# Side-chain choices in a minibinder for PTS system glucose-like transporter subunit IIA

The target was PTS system glucose-like transporter subunit IIA.

Target sequence: MLNFFKKNKSYKLHAVVSGNCINIEKVNDSVFSKRLMGDGVAIIPNSNVVVAPCNGKVTVLTESKHAFGMVSDEGVEILVHIGIDTVNLQGDGFKNEVSQGDNVKKGSPIISFEREKINSQGIDCTIIMVVLNHSEFSEINCMVENEVVAGQDTVIEIMK

Starting binder sequence: RRFRFDFNLIEELGDIGDPDAARLVRLVSEQQPELSEDVLEAIGVALYMRLDRALFEPDGRAASLPASERRRWRSVYDRIEARFQ

Modelled complex:
């Protein structure tokens, strides 16, 4: 009952891919792992479709189709990056499921990727999600070390 | 294939008064030779998104800038956008 009275408005970001959600510090790239791009999580995927973590607008789809940027309806700026050094694949193994500028709902497919093909080339498919405008918020909580289901499990909770 | 920022392009942004963008600008200006193409493109996406909101949202930060500053921000925005086309 007391927690019910103290509930503040929060914004939720859901898992963008099914898999094992891990602490971003474990990512094999020092800029992401040191949170220089922002607070976030990483997911070691067991599935092949990256979905929207929230309702919002897809503002950027990269030329190599390995990353996207979106802004939530609440103004959270989000970068989702598929794999490590995957820009070098030049789009091979990736497919956009939406167009830049599209409004999407939580769980909507954004990018499909050929996970096993990419892994067979020795390339890390860990998906990274960061909050780019993290300084605008009082608290960002990441729920890590869990198996998660795309579009269903909350992985980041943001307090205004 | 290489995705690199021109240092002049980043410096043309000047002081944008936004700590998240300022952190990214500093990261590029201090470390670009060491940054992977993956990271440089991710920074480009982040800066592009910040500039897009600043320039084109009705209450965007660029609306209150002097015209010369707004032109500088727009020039950076257009050059970053061209890297995604």

Every structure and every effect on binding described here was computed, not measured.

## Helix 3 and its neighbours

The first variant carried Tyr48→Leu in binder helix 3 and scored level with the starting design, which remained the reference (the best design so far). Both side chains lay against the target's Val60, suggesting that this hydrophobic contact did not need an aromatic ring.

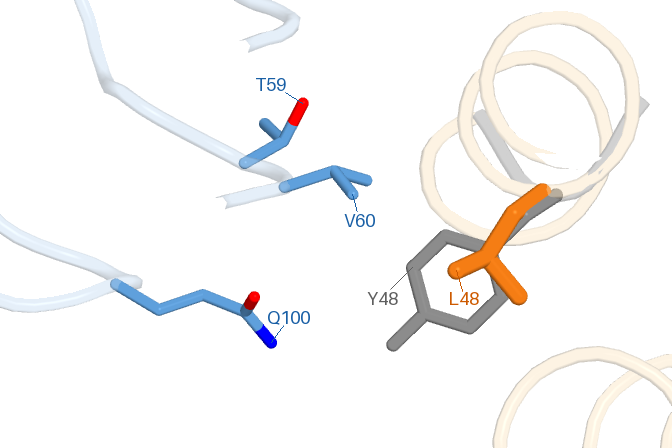
Tyr48→Leu near target Thr59 and Val60, with the old side chain gray, the new one orange and target residues blue. These views use one predicted model apiece and draw its polar contacts as dashes; a bond that most other predictions lack is treated as absent in the text.

Combining Glu37→Ile, Val39→Trp and Arg53→Leu, all in helix 3, was predicted to impair binding severely. The tryptophan reached beyond target Val31 to Asp29, Phe32 and Met37. However, the isoleucine only grazed target Val87, and leucine could not keep arginine's salt bridge to target Glu77. Those losses may have outweighed the added packing.

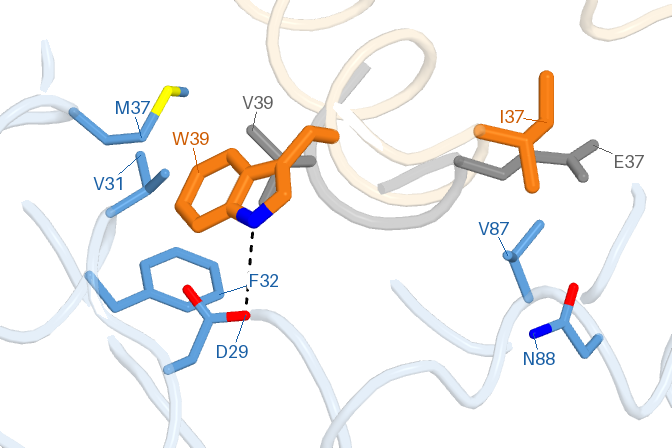
Val39→Trp and Glu37→Ile with target Asp29, Val31, Phe32, Met37 and Val87.

Pro19→Lys in helix 2, Leu35→Phe in a loop and Val39→Ala in helix 3 together left the score essentially unchanged. Phenylalanine made fuller contact with target Val31 than leucine had, and alanine still touched that valine. The larger side chain may have compensated for the smaller one.

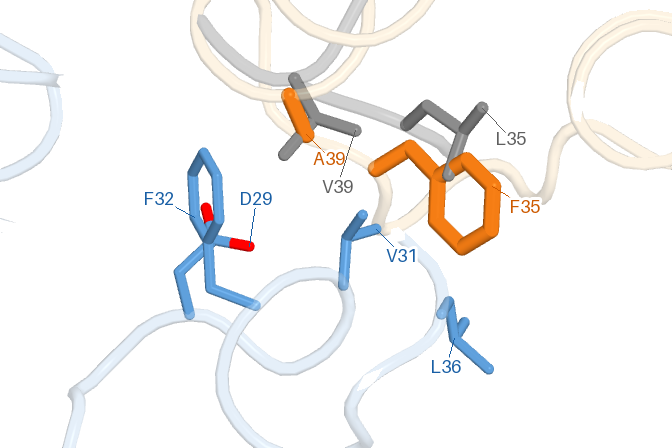
Val39→Ala and Leu35→Phe around target Asp29, Val31 and Phe32.

A variant with Arg23→Val in helix 2 and Ala42→Gly and Arg50→Val in helix 3 scored far below the reference. It could not be placed reliably on the target, so its contacts were unknown. Valine cannot form Arg50's salt bridges to target Glu77 and Glu136, and glycine tends to destabilize helices, but the cause remained unresolved.

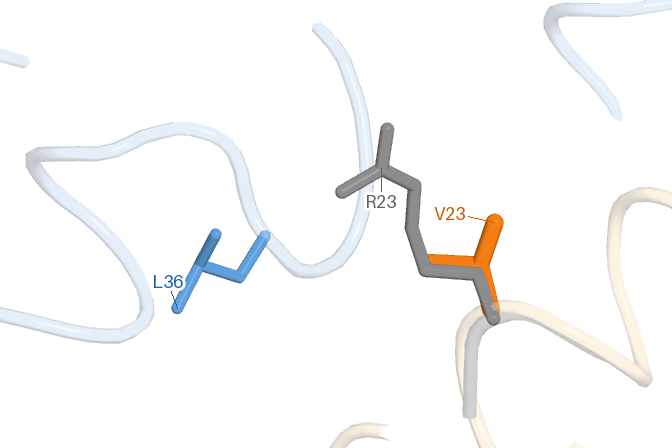
Arg23→Val beside target Leu36.

Tyr48→Phe made no appreciable difference to the score. The ring still rested on target Val60 without its hydroxyl group. As with leucine, a sizeable hydrophobic side chain seemed sufficient, and the reference kept its tyrosine.

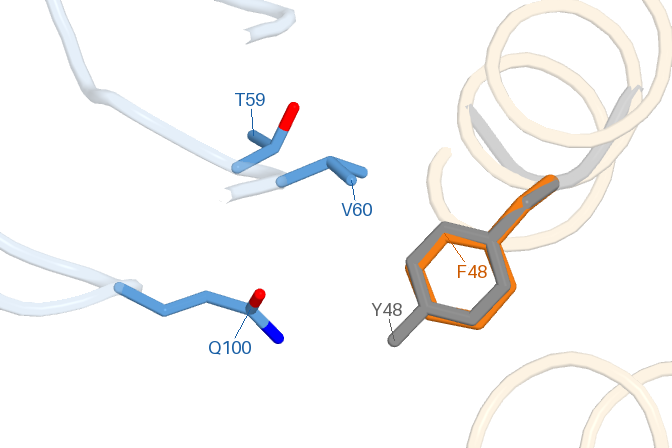
Tyr48→Phe near target Thr59, Val60 and Gln100.

The single mutation Val45→Phe, midway along helix 3, was inferior by the score. The ring kept valine's contacts with target Val60 and Leu79 and added Thr62 and Ala67, while the binder's Glu41 lost its packing against that threonine. The extra bulk probably crowded a site that valine already fitted.

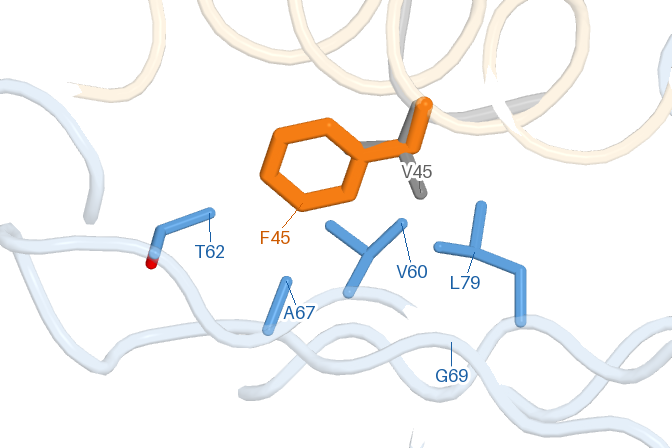
Val45→Phe among target Val60, Thr62, Ala67 and Leu79.

## The target's Asp85 loop and other polar sites

Arg23→Glu in helix 2, with Asp38→Asn and Ala46→Gly in helix 3, scored far below the reference. Asp38 had hydrogen-bonded to target His81 and the backbone of Asp85 and Val87. Asparagine made a rearranged set of bonds but lacked the charge. Glycine gave up most of alanine's contact with target Leu132, and position 23 lost its faint touch on target Leu36. Any of these could have contributed.

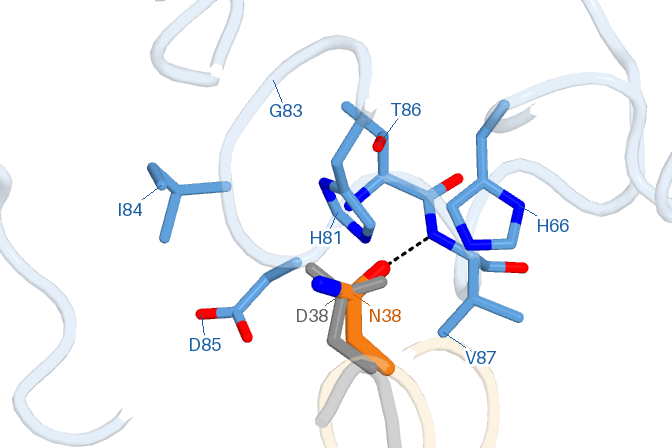
Asp38→Asn with target His66, His81 and the loop from Gly83 to Val87.

Asp38→Glu and Arg50→Phe in helix 3, with Phe84→Leu in helix 4, were predicted to improve binding, and this variant became the reference. Glutamate kept the bond to target His81, while its backbone partners became Asp85 and Thr86. Phe50 gave up both salt bridges and only brushed target Glu77. Position 84 exchanged packing on target Val60 for a backbone-to-backbone hydrogen bond with Glu63. The contacts did not reveal which mutation helped.

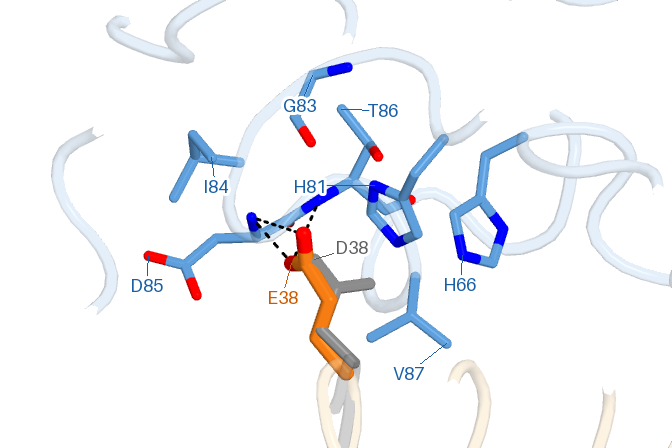
Asp38→Glu beside target His81, Ile84, Asp85, Thr86 and Val87.

Against this new reference, Asp20→Ser in helix 2 with Glu37→Asp and Phe50→Leu in helix 3 was inferior by the score. Asp20 had packed and hydrogen-bonded along target Leu132 to Ser135, where serine made a sparser network. The shorter Asp37 no longer reached target Val87, and Leu50 stayed marginal. Reduced reach was a plausible cause.

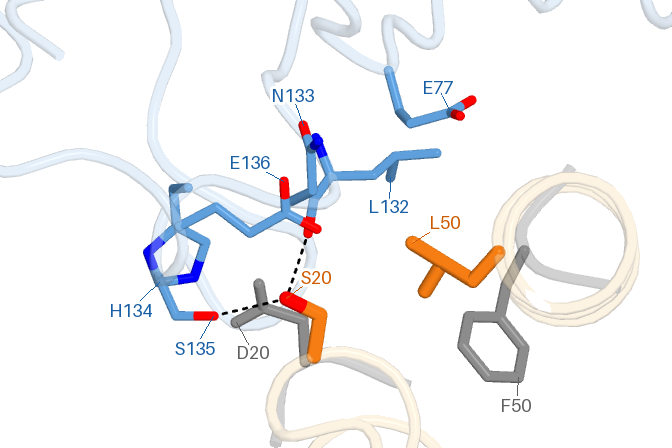
Asp20→Ser and Phe50→Leu near target Glu77 and Leu132 to Glu136.

Glu38→Asp alone scored above the reference and was carried forward, along with Phe50 and Leu84. Aspartate kept the bond to target His81 and engaged the backbone of Val87 as well as Asp85 and Thr86. Backbone NH groups can cradle a carboxylate, and the shorter side chain probably placed its charge better, despite the target's acidic Asp85 nearby.

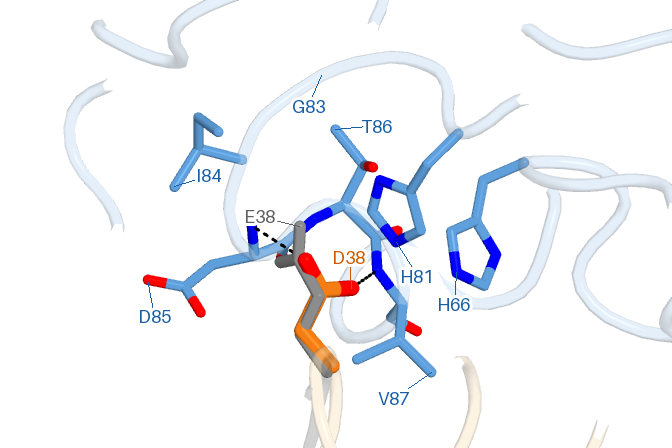
Glu38→Asp beside target His81, Asp85, Thr86 and Val87.

## Around the target's Met37 and His66

Leu24→Val in helix 2, with Glu41→Tyr and Ile43→Met in helix 3, was predicted to impair binding. Valine fell short of target Met37, although position 43 still reached it. Tyrosine offered packing in place of glutamate's hydrogen bonds to target Ser64 and His66. Either the hydrophobic or the polar loss could explain the result.

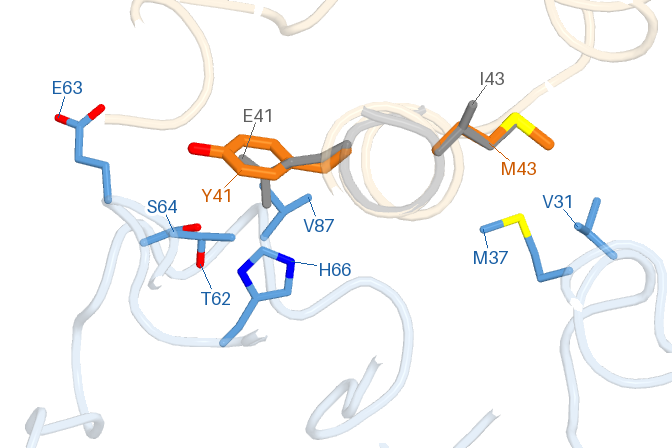
Glu41→Tyr and Ile43→Met with target Met37, Thr62, Ser64, His66 and Val87.

The score fell far below the reference with Arg23→Val, Asp38→Asn and Ile43→Val. In the reference, Arg23 now hydrogen-bonded to target His134 and the backbone of Leu36, which valine's side chain cannot do. Asn38 lost the backbone bonds to target Asp85 and Thr86, while Val43 still met target Met37. The polar losses were the likelier cause, though their effects could not be separated.

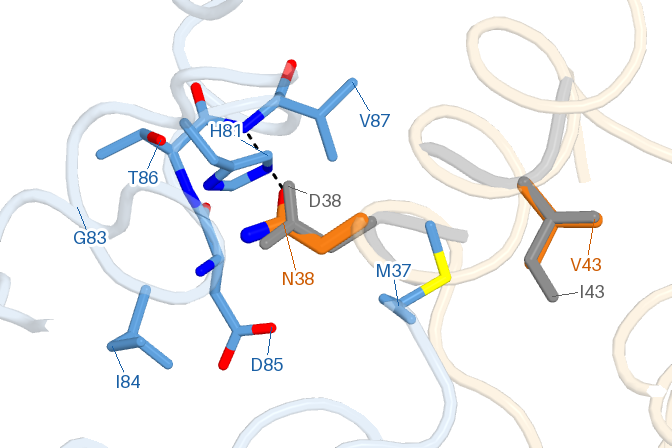
Asp38→Asn and Ile43→Val with target Met37, His81, Asp85 and Val87.

Glu41→His in helix 3, with Glu81→Asp and Leu84→His in helix 4, also scored below the reference. Like tyrosine, His41 lay against target Thr62, His66 and Val87 without glutamate's hydrogen bonds. Neither new helix 4 residue held a stable contact, so the backbone bond to target Glu63 disappeared too. Lost hydrogen bonds again offered a possible explanation.

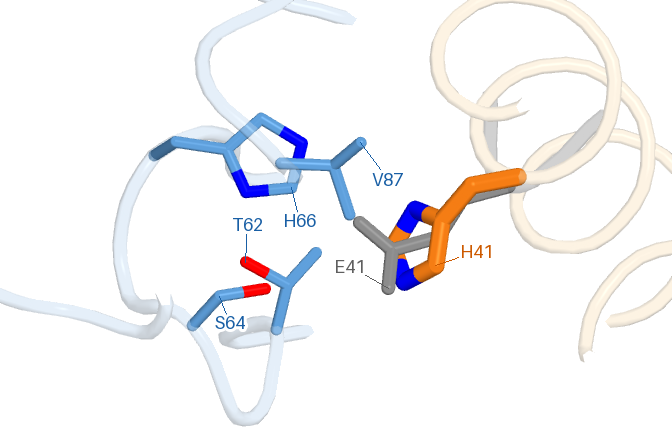
Glu41→His among target Thr62, Ser64, His66 and Val87.

## The chain ends and the hydrophobic contacts

Arg2→Pro, in the binder's N-terminal loop, was neutral by the score and was not kept. Neither residue made lasting contact with the target, which probably explained why losing a charge and stiffening the backbone mattered so little.

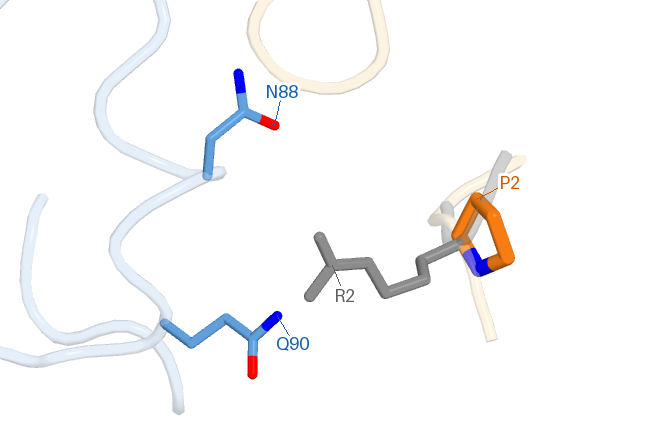
Arg2→Pro with target Asn88 and Gln90.

Val45→Tyr and Arg53→Ile in helix 3, with Gln85→Ser at the C-terminus, gave a variant far inferior by the score. No dependable binding arrangement emerged. In the reference, Arg53 formed a salt bridge with target Glu77, and Gln85 hydrogen-bonded to target Gln100 and the backbone of Leu61. Replacing them may have compounded crowding from another ring at position 45.

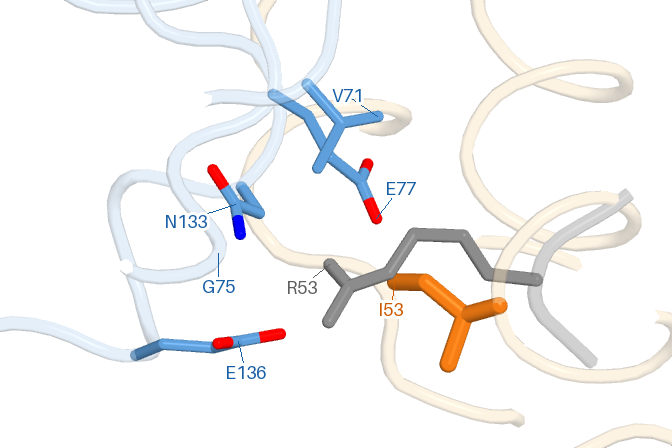
Arg53→Ile near target Val71, Gly75 and Glu77, with the variant laid onto the reference's pose.

Glu41→Val, Val45→Phe and Ala46→Leu, all in helix 3, were predicted to impair binding greatly. Phe45 spread onto target Thr62, Ala67 and Phe68, and Leu46 reached beyond target Leu132 to Met37 and Leu79. Val41 lost the hydrogen bonds to target Ser64 and His66. Added contact need not mean a better fit, and here the centre was probably overfilled.

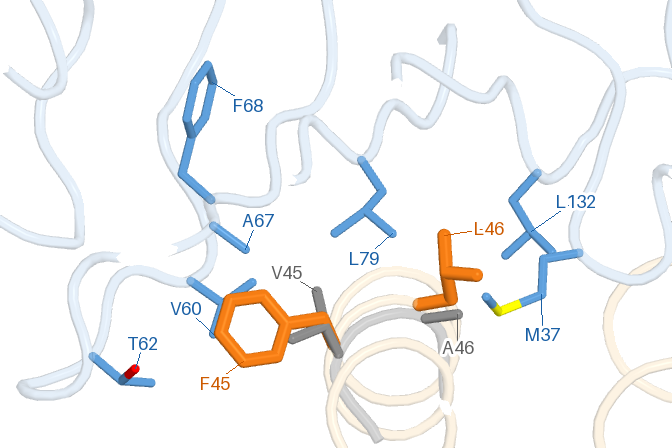
Val45→Phe and Ala46→Leu among target Met37, Val60, Phe68, Leu79 and Leu132.

Leu27→Ala in helix 2 scored far below the reference on its own. Leucine had nestled against target Leu36, which alanine scarcely reached. Helix 3 also lost contacts with target Thr59 and Val87, suggesting that this hydrophobic pairing helped seat the whole binder.

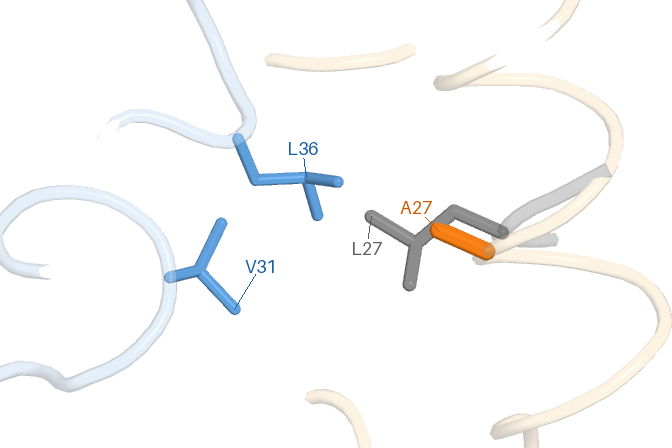
Leu27→Ala beside target Val31 and Leu36.

## The whole interface

The best design was the reference left by Glu38→Asp. It differed from the start only by Arg50→Phe and Phe84→Leu and scored far above it, though neither mutation was tested alone.

Final binder sequence: RRFRFDFNLIEELGDIGDPDAARLVRLVSEQQPELSEDVLEAIGVALYMFLDRALFEPDGRAASLPASERRRWRSVYDRIEARLQ

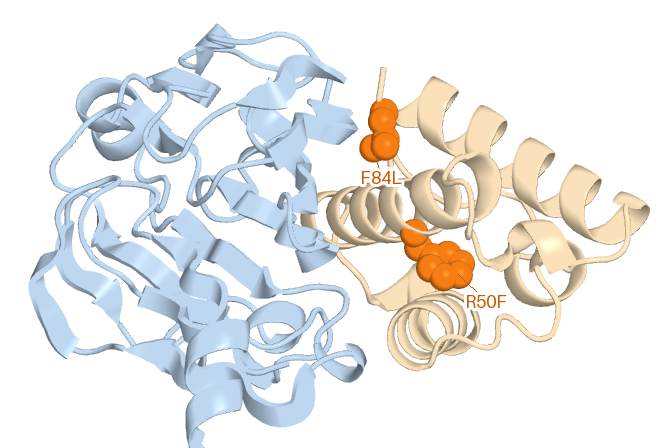
The final complex, with the target pale blue, the binder pale orange and side chains that differ from the start as orange spheres.

The predictions favored a binder that laid helix 3 across the target, supported by helix 2. Single mutations gave the clearest preferences: leucine over alanine at 27 to reach target Leu36, aspartate over glutamate at 38 for target His81 and the nearby loop backbone, and compact valine over phenylalanine at 45 against target Val60 and Leu79. Position 48 accepted tyrosine, phenylalanine or leucine.

Combined mutations gave more tentative support to the binder's Asp20, Arg23 and Glu41 for hydrogen bonds, Arg53 for its salt bridge to target Glu77, Leu24 for covering target Met37, and a small Ala46 against target Leu132. Phe50 and Leu84 were favored as a pair. The predictions argued against aromatic rings at 45 and trimming Leu27, and, less certainly, against neutralizing Asp38, replacing Glu41 or putting glycine into helix 3.